Design review of a nanobody against a Pseudoalteromonas STAS domain-containing protein

The target was a STAS domain-containing protein from Pseudoalteromonas.

Target sequence: MIGHGKISCTWQSNILHLNVFGPFNVIGVKSAFEELKKQATICSQDTWYRIDVIDEQTLGCPEVMKIIGQTYVWSLENNCQMIAIVCANRVQLSLLNAFIEKSGLNIRAFTNQEEAIATLHNLSTQRG

Starting nanobody, numbered sequentially along the chain: EVQLQASGGGLVQAGGSLRLSCAASGRTGSIVASAWFRQAPGKEREFVTAIRFFVGYRSYTDSVKGRFTISRDNAKNTVYLEMNSLKPEDTAVYYCATAVRNGGNRLRYEEVYNYWGQGTQVTVSS

The predicted pose of the binder on its target:
């Protein structure tokens, strides 16, 4: 079975920027998770932030969403201080806000990329 | 209220295996995470592993990675700790614990857990 979906990772300072291209199947989201781990461990900084810019097809079936959630927990347990998710539409925003509330994780969803970036930059400079 | 019963401990030779069980009863629908902690003689109790129920994410302390596996049987309200390649330094009383509130990224800390089992002794001989 062939994996579907991909991510593209770029570091800007201590902020890891993920561009996320759905739709994902289980093989695809597991492969993206391994790529995220690889990219995050290349950075030499002790603390970091993550921003995901997701397309309209990124959010998928319950099993894919569970693994996406596991990528968030992994990041936060490995020195990621906060995750910002830039949604493609308000349906995704509503779904992610429900997920965030239920999980209690340090994640915030946005519909505006500039606002998300500014939020992470402000937090990064406050910590030094 | 949640009650926890830990079992499955015993004496085993180094290199052996054991499986611990933590059966939950009472208001188990409120549980959001379960963990195992252990306390060796003369030492403070330490985090071993946890599982977050909502996303199924498993965390392990470094000394047990690759050897221990936490799992959950939701139908039985039971969490397991499969311990393989046991070493004498794994000798401890193992305690299971449950959280009914989100602990965020702090599930390695005892204070986020609301209910605790009595513990089960694991002894690994050389």
């Amino acid at each position: 079975m062939i994996g579907h979906g991909k991510i593209s990772c770029t570091w800007q300072s201590n902020i890891l920027h993920l561009n996320v291209f759905g739709p994902f199947n289980v093989i695809g989201v597991k492969s993206a998770f391994e790529e995220l781990k690889k990219q995050a461990t290349i950075c030499s900084q002790d603390t970091w932030y993550r921003i995901d810019v997701i397309d309209e097809q990124t959010l998928g079936c319950p099993e894919v969403m569970k693994i996406i959630g596991q990528t968030y927990v992994w990041s936060l347990e490995n020195n990621c201080q906060m995750i910002a998710i830039v949604c493609a539409n308000r349906v995704q925003l509503s779904l992610l806000n429900a997920f965030i509330e239920k999980s209690g994780l340090n994640i915030r969803a946005f519909t505006n990329q500039e606002e998300a970036i500014a939020t992470l930059h402000n937090l990064s400079t406050q910590r030094g | 209220e949640v009650q926890l019963q830990a079992s499955g401990g015993g004496l085993v030779q180094a290199g052996g295996s054991l499986r611990l069980s933590c059966a939950a009863s009472g208001r188990t629908g409120s549980i959001v995470a379960s963990a195992w902690f252990r306390q060796a003689p003369g030492k403070e109790r330490e985090f071993v592993t946890a599982i977050r129920f909502f996303v199924g994410y498993r965390s392990y302390t470094d000394s047990v990675k690759g050897r221990f596996t936490i799992s959950r049987d939701n139908a039985k309200n039971t969490v397991y700790l499969e311990m393989n390649s046991l070493k004498p330094e794994d000798t401890a009383v193992y305690y299971c614990a449950t959280a009914v509130r989100n602990g965020g990224n702090r599930l390695r800390y005892e204070e986020v857990y609301n209910y605790w089992g009595q513990g089960t002794q694991v002894t690994v001989s050389s």

Every structure and outcome here was predicted by computation, and none was measured in an experiment.

The first round swapped binder arginine 52 to tyrosine in CDR2, and predicted affinity increased sharply. Arg52 had rested against target Val73 and formed a salt bridge with Glu77. Tyr52 kept the Val73 contact and instead hydrogen-bonded to the target backbone at Ser103, while binder Val55 gained packing against Gln70. A rigid ring with a polar tip apparently suited this spot better than a flexible, charged chain. The variant became the incumbent.

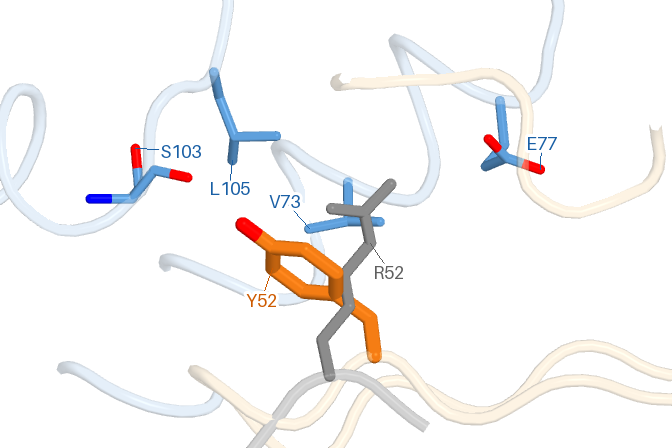
Arginine 52 to tyrosine near target Val73, Glu77 and Ser103, with the old side chain gray, the new one orange and target residues blue. Here and below, any dashes link polar atoms that lie close in one sampled model; only those that persist from model to model count as bonds in the text.

Round two paired two CDR3 swaps, glycine 104 to serine and glutamate 111 to serine, and left predicted affinity essentially unchanged. The glycine had only grazed the target's own Gly104 and Leu105, and neither the glutamate nor either serine made a lasting contact. The incumbent stayed.

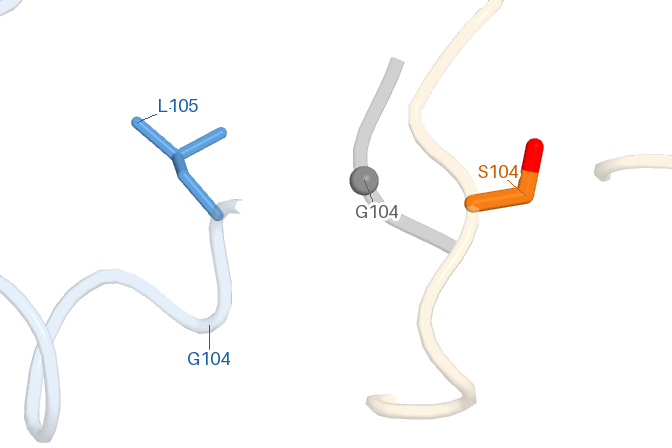
Binder glycine 104 to serine, with target Gly104 and Leu105.

Changing tyrosine 52 to glycine in round three was computed to be strongly unfavorable. The variant could not be placed reliably on the target, presumably because glycine had no side chain to cover Val73 or reach the Ser103 backbone. Tyr52 was retained.

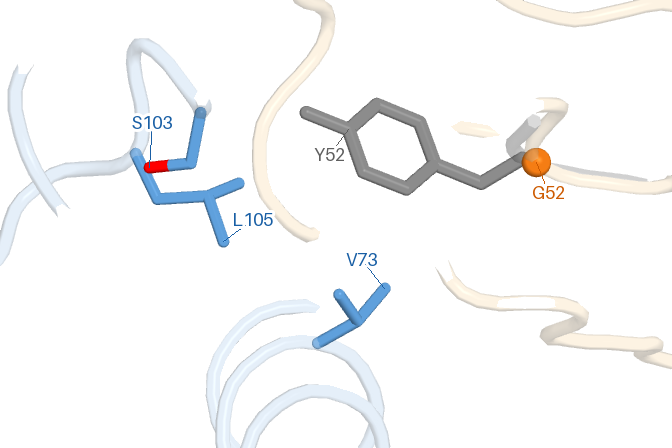
Tyrosine 52 to glycine, laid onto the earlier design's pose, with target Val73, Ser103 and Leu105.

In round four, arginine 108 to asparagine in CDR3 decreased predicted affinity and was dropped. Both residues only brushed target Glu77, so the contacts did not explain the loss. A positive charge near that glutamate may have helped from a distance.

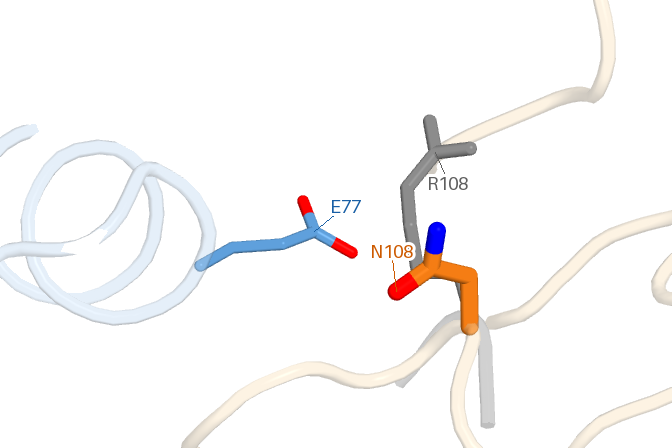
Arginine 108 to asparagine, with target Glu77.

Round five combined tyrosine 57 to serine in CDR2 with asparagine 102 to histidine in CDR3, and predicted affinity decreased steeply. Tyr57 had lain across Gln70, Val73, Trp74 and Glu77 on a target helix, whereas serine reached only Val73. Asn102 had hydrogen-bonded to the target's Ser103 backbone and packed against its Gly104, but histidine held no stable contact. The Tyr52 hydrogen bond and the packing of Val55 on Gln70 also disappeared. The damage could not be divided between the swaps, and both were discarded.

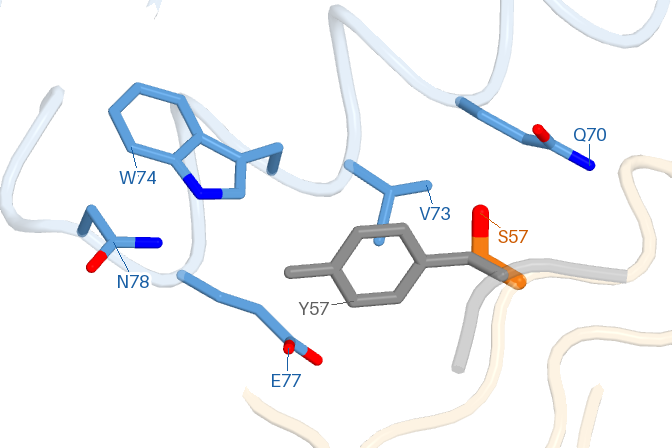
Tyrosine 57 to serine, with target Gln70, Val73, Trp74 and Glu77.

Round six tried tyrosine 57 to methionine alone, which was computed to be highly unfavorable. No dependable binding geometry emerged. Methionine is hydrophobic but narrow and flexible, and it probably could not replace a flat ring spread over four helix residues. The incumbent stood.

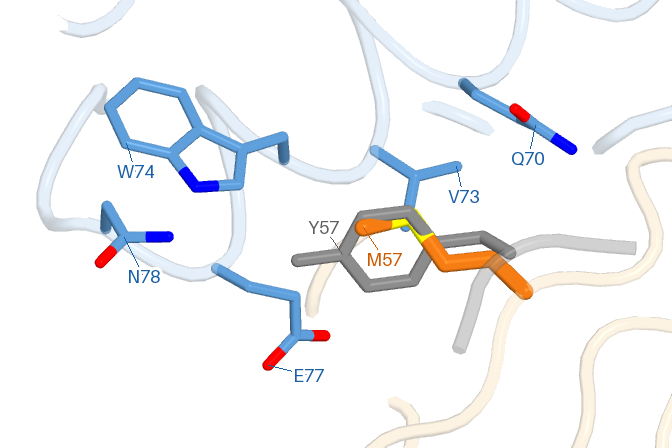
Tyrosine 57 to methionine, with target Gln70, Val73, Trp74 and Glu77.

With valine 55 to threonine in CDR2, round seven brought a large decrease in predicted affinity. Val55 had packed against target Gly69 and Gln70, with a backbone hydrogen bond to the latter, while the variant's placement was uncertain. Threonine has nearly the same shape but trades a methyl for a hydroxyl, which suggested that this close fit against the helix needed a nonpolar surface. Valine was kept.

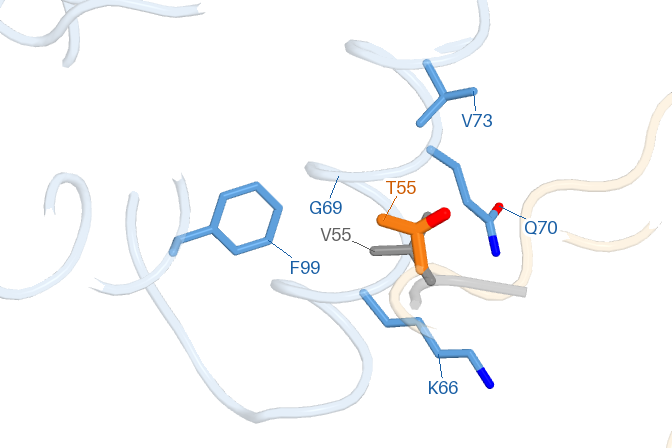
Valine 55 to threonine, with target Gly69, Gln70, Val73 and Phe99.

Round eight, asparagine 102 to serine, was computed to be roughly neutral and was not adopted. Serine lost the hydrogen bond to the target's Ser103 backbone and only skimmed its Gly104. Those contacts thus seemed dispensable, making position 57 the likelier source of the loss in round five, although histidine at 102 was never tested alone.

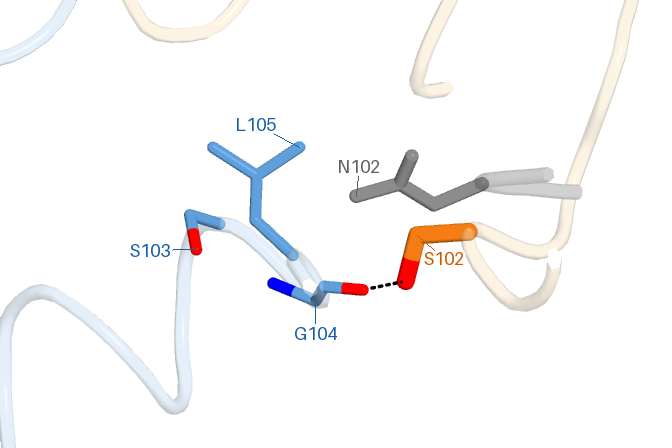
Asparagine 102 to serine, with target Ser103, Gly104 and Leu105.

Predicted affinity held about level when round nine swapped tyrosine 52 to histidine. His52 preserved the Val73 packing and the hydrogen bond to the Ser103 backbone, and also packed against that serine. Elsewhere, binder Asn105 gained a hydrogen bond to the backbone of target Asn106, and Tyr57 lost contact with Glu77. Either ring with a hydrogen-bond donor appeared to serve at 52, and the incumbent kept its tyrosine.

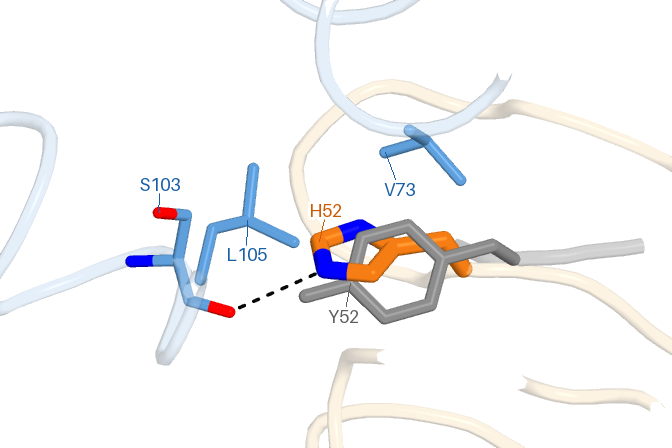
Tyrosine 52 to histidine, with target Val73, Ser103 and Leu105.

Round ten changed tyrosine 57 to lysine, and predicted affinity decreased heavily. Lysine might in principle have paired with target Glu77, but the complex could not be modelled with confidence. As with methionine, a flexible chain seemed a poor substitute for the ring over Val73 and Trp74, and the swap was rejected.

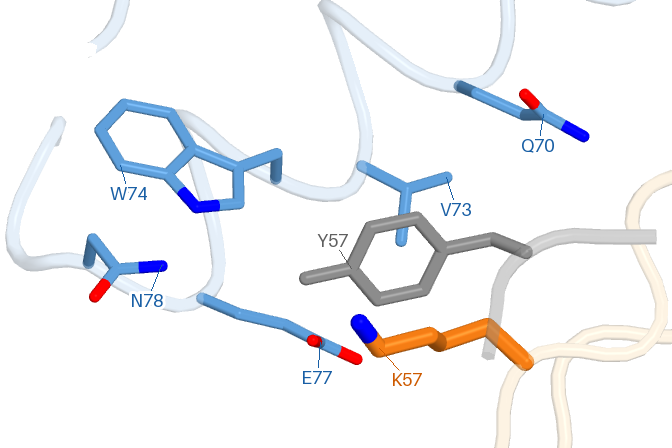
Tyrosine 57 to lysine, with target Gln70, Val73, Trp74 and Glu77.

Round eleven joined tyrosine 57 to tryptophan with leucine 107 to isoleucine in CDR3, a pair computed to be unfavorable. Trp57 kept all four of the tyrosine's target partners, reached Phe33 and added a hydrogen bond to Glu77. Ile107 still packed against Glu77 but lacked the backbone hydrogen bond that leucine had made to it. Wider contact at 57 therefore did not ensure a better design, though neither swap could be blamed alone. Both were set aside.

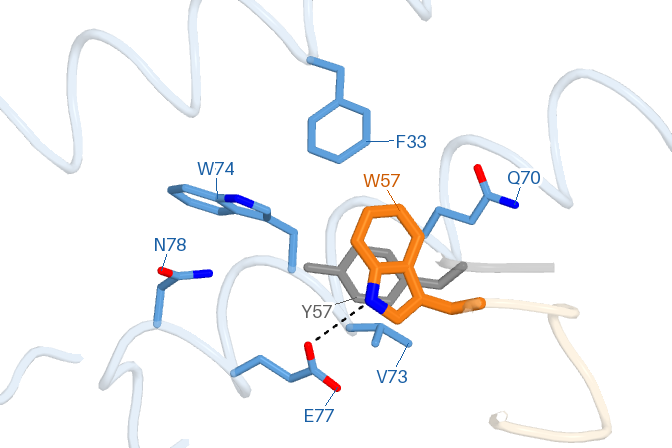
Tyrosine 57 to tryptophan, with target Phe33, Gln70, Val73, Trp74 and Glu77.

Leucine 107 to glycine, in round twelve, made little difference to predicted affinity. Position 107 lost both its packing and its hydrogen bond with target Glu77, and Tyr57 also drew away from that residue. Tyr52, however, left the Ser103 backbone to pack against and hydrogen-bond with Glu77, which may have compensated. The incumbent was unchanged.

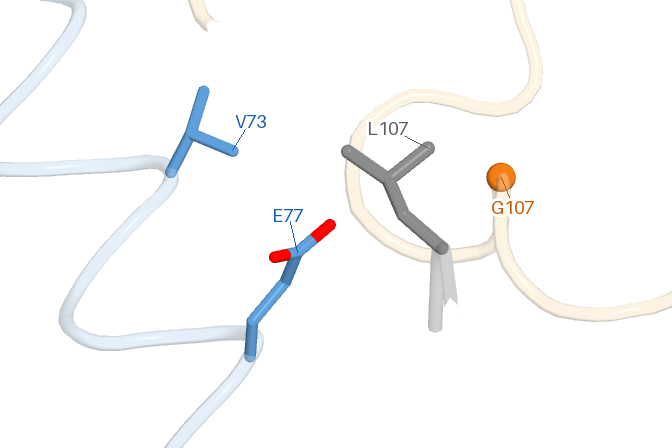
Leucine 107 to glycine, with target Val73 and Glu77.

Round thirteen swapped phenylalanine 54 to leucine in CDR2, and predicted affinity increased. Both side chains packed against Phe99, Lys102 and Ser103 on a second target helix, so no new partner accounted for the gain. The smaller, branched leucine may simply have fitted more comfortably while keeping the contact hydrophobic. This design became the incumbent.

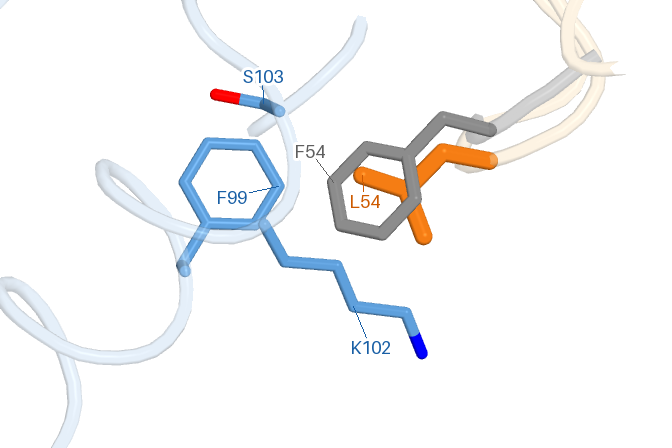
Phenylalanine 54 to leucine, with target Phe99, Lys102 and Ser103.

In round fourteen, valine 32 to tyrosine in CDR1 together with tyrosine 109 to arginine in CDR3 was computed to be favorable. Neither position touched the target consistently before or after. An indirect effect on loop shape or charge was possible, but neither swap could be credited separately. Both were carried forward.

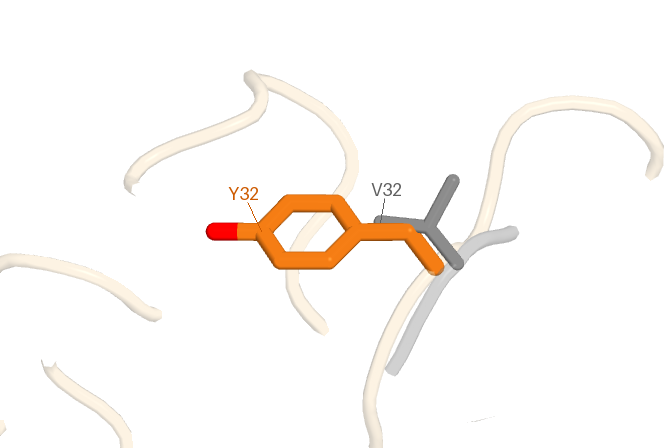
Valine 32 to tyrosine, with no target residue close enough to be drawn.

Round fifteen changed glycine 56 to aspartate in CDR2 and increased predicted affinity. Glycine had only grazed target Lys66 and Gln70, whereas Asp56 formed a backbone hydrogen bond to Gln70. Binder Asn105 meanwhile lost a hydrogen bond to the backbone of target Leu76. Replacing the flexible glycine may have steadied the loop against the helix, and nearby Lys66 may have suited the negative charge, although no salt bridge appeared. The swap was kept.

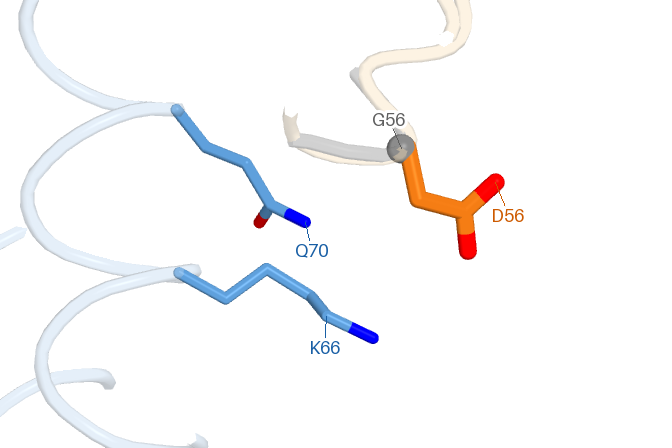
Glycine 56 to aspartate, with target Lys66 and Gln70.

That design was the best overall, carrying Tyr32, Tyr52, Leu54, Asp56 and Arg109. Its interface was modelled with confidence, and its predicted affinity was far above that of the start.

Final sequence: EVQLQASGGGLVQAGGSLRLSCAASGRTGSIYASAWFRQAPGKEREFVTAIYFLVDYRSYTDSVKGRFTISRDNAKNTVYLEMNSLKPEDTAVYYCATAVRNGGNRLRREEVYNYWGQGTQVTVSS

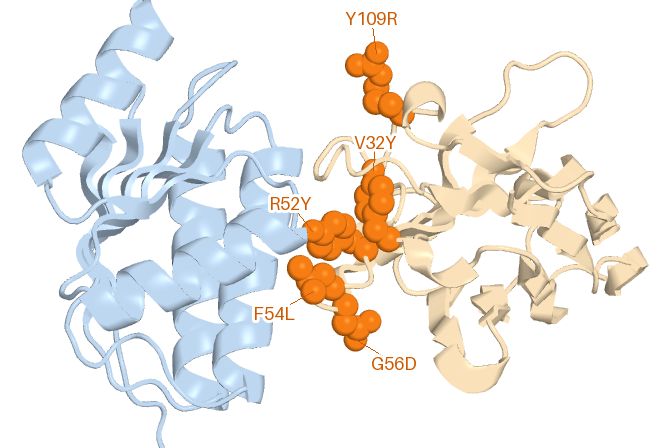
The final complex, with the target pale blue, the binder pale orange and side chains that differ from the start as orange spheres.

The predictions favored a binder that gripped this target mainly through CDR2. Position 52 wanted a ring with a hydrogen-bond donor, tyrosine or histidine, between target Val73 and Ser103. Position 54 did better with leucine than phenylalanine against Phe99, Lys102 and Ser103. Position 55 favored nonpolar valine against Gly69, Gln70 and Phe99, position 56 favored aspartate beside Gln70, and position 57 favored tyrosine across Gln70, Val73, Trp74 and Glu77. CDR3 added contacts with target Leu76 and Glu77 through Asn105, Arg106 and Leu107. It tolerated smaller residues at 102 and 107, but Arg108 was worth keeping, as was the pair of Tyr32 and Arg109. The predictions argued most strongly against removing the side chain at 52, introducing a hydroxyl at 55, or replacing the ring at 57 with a flexible chain.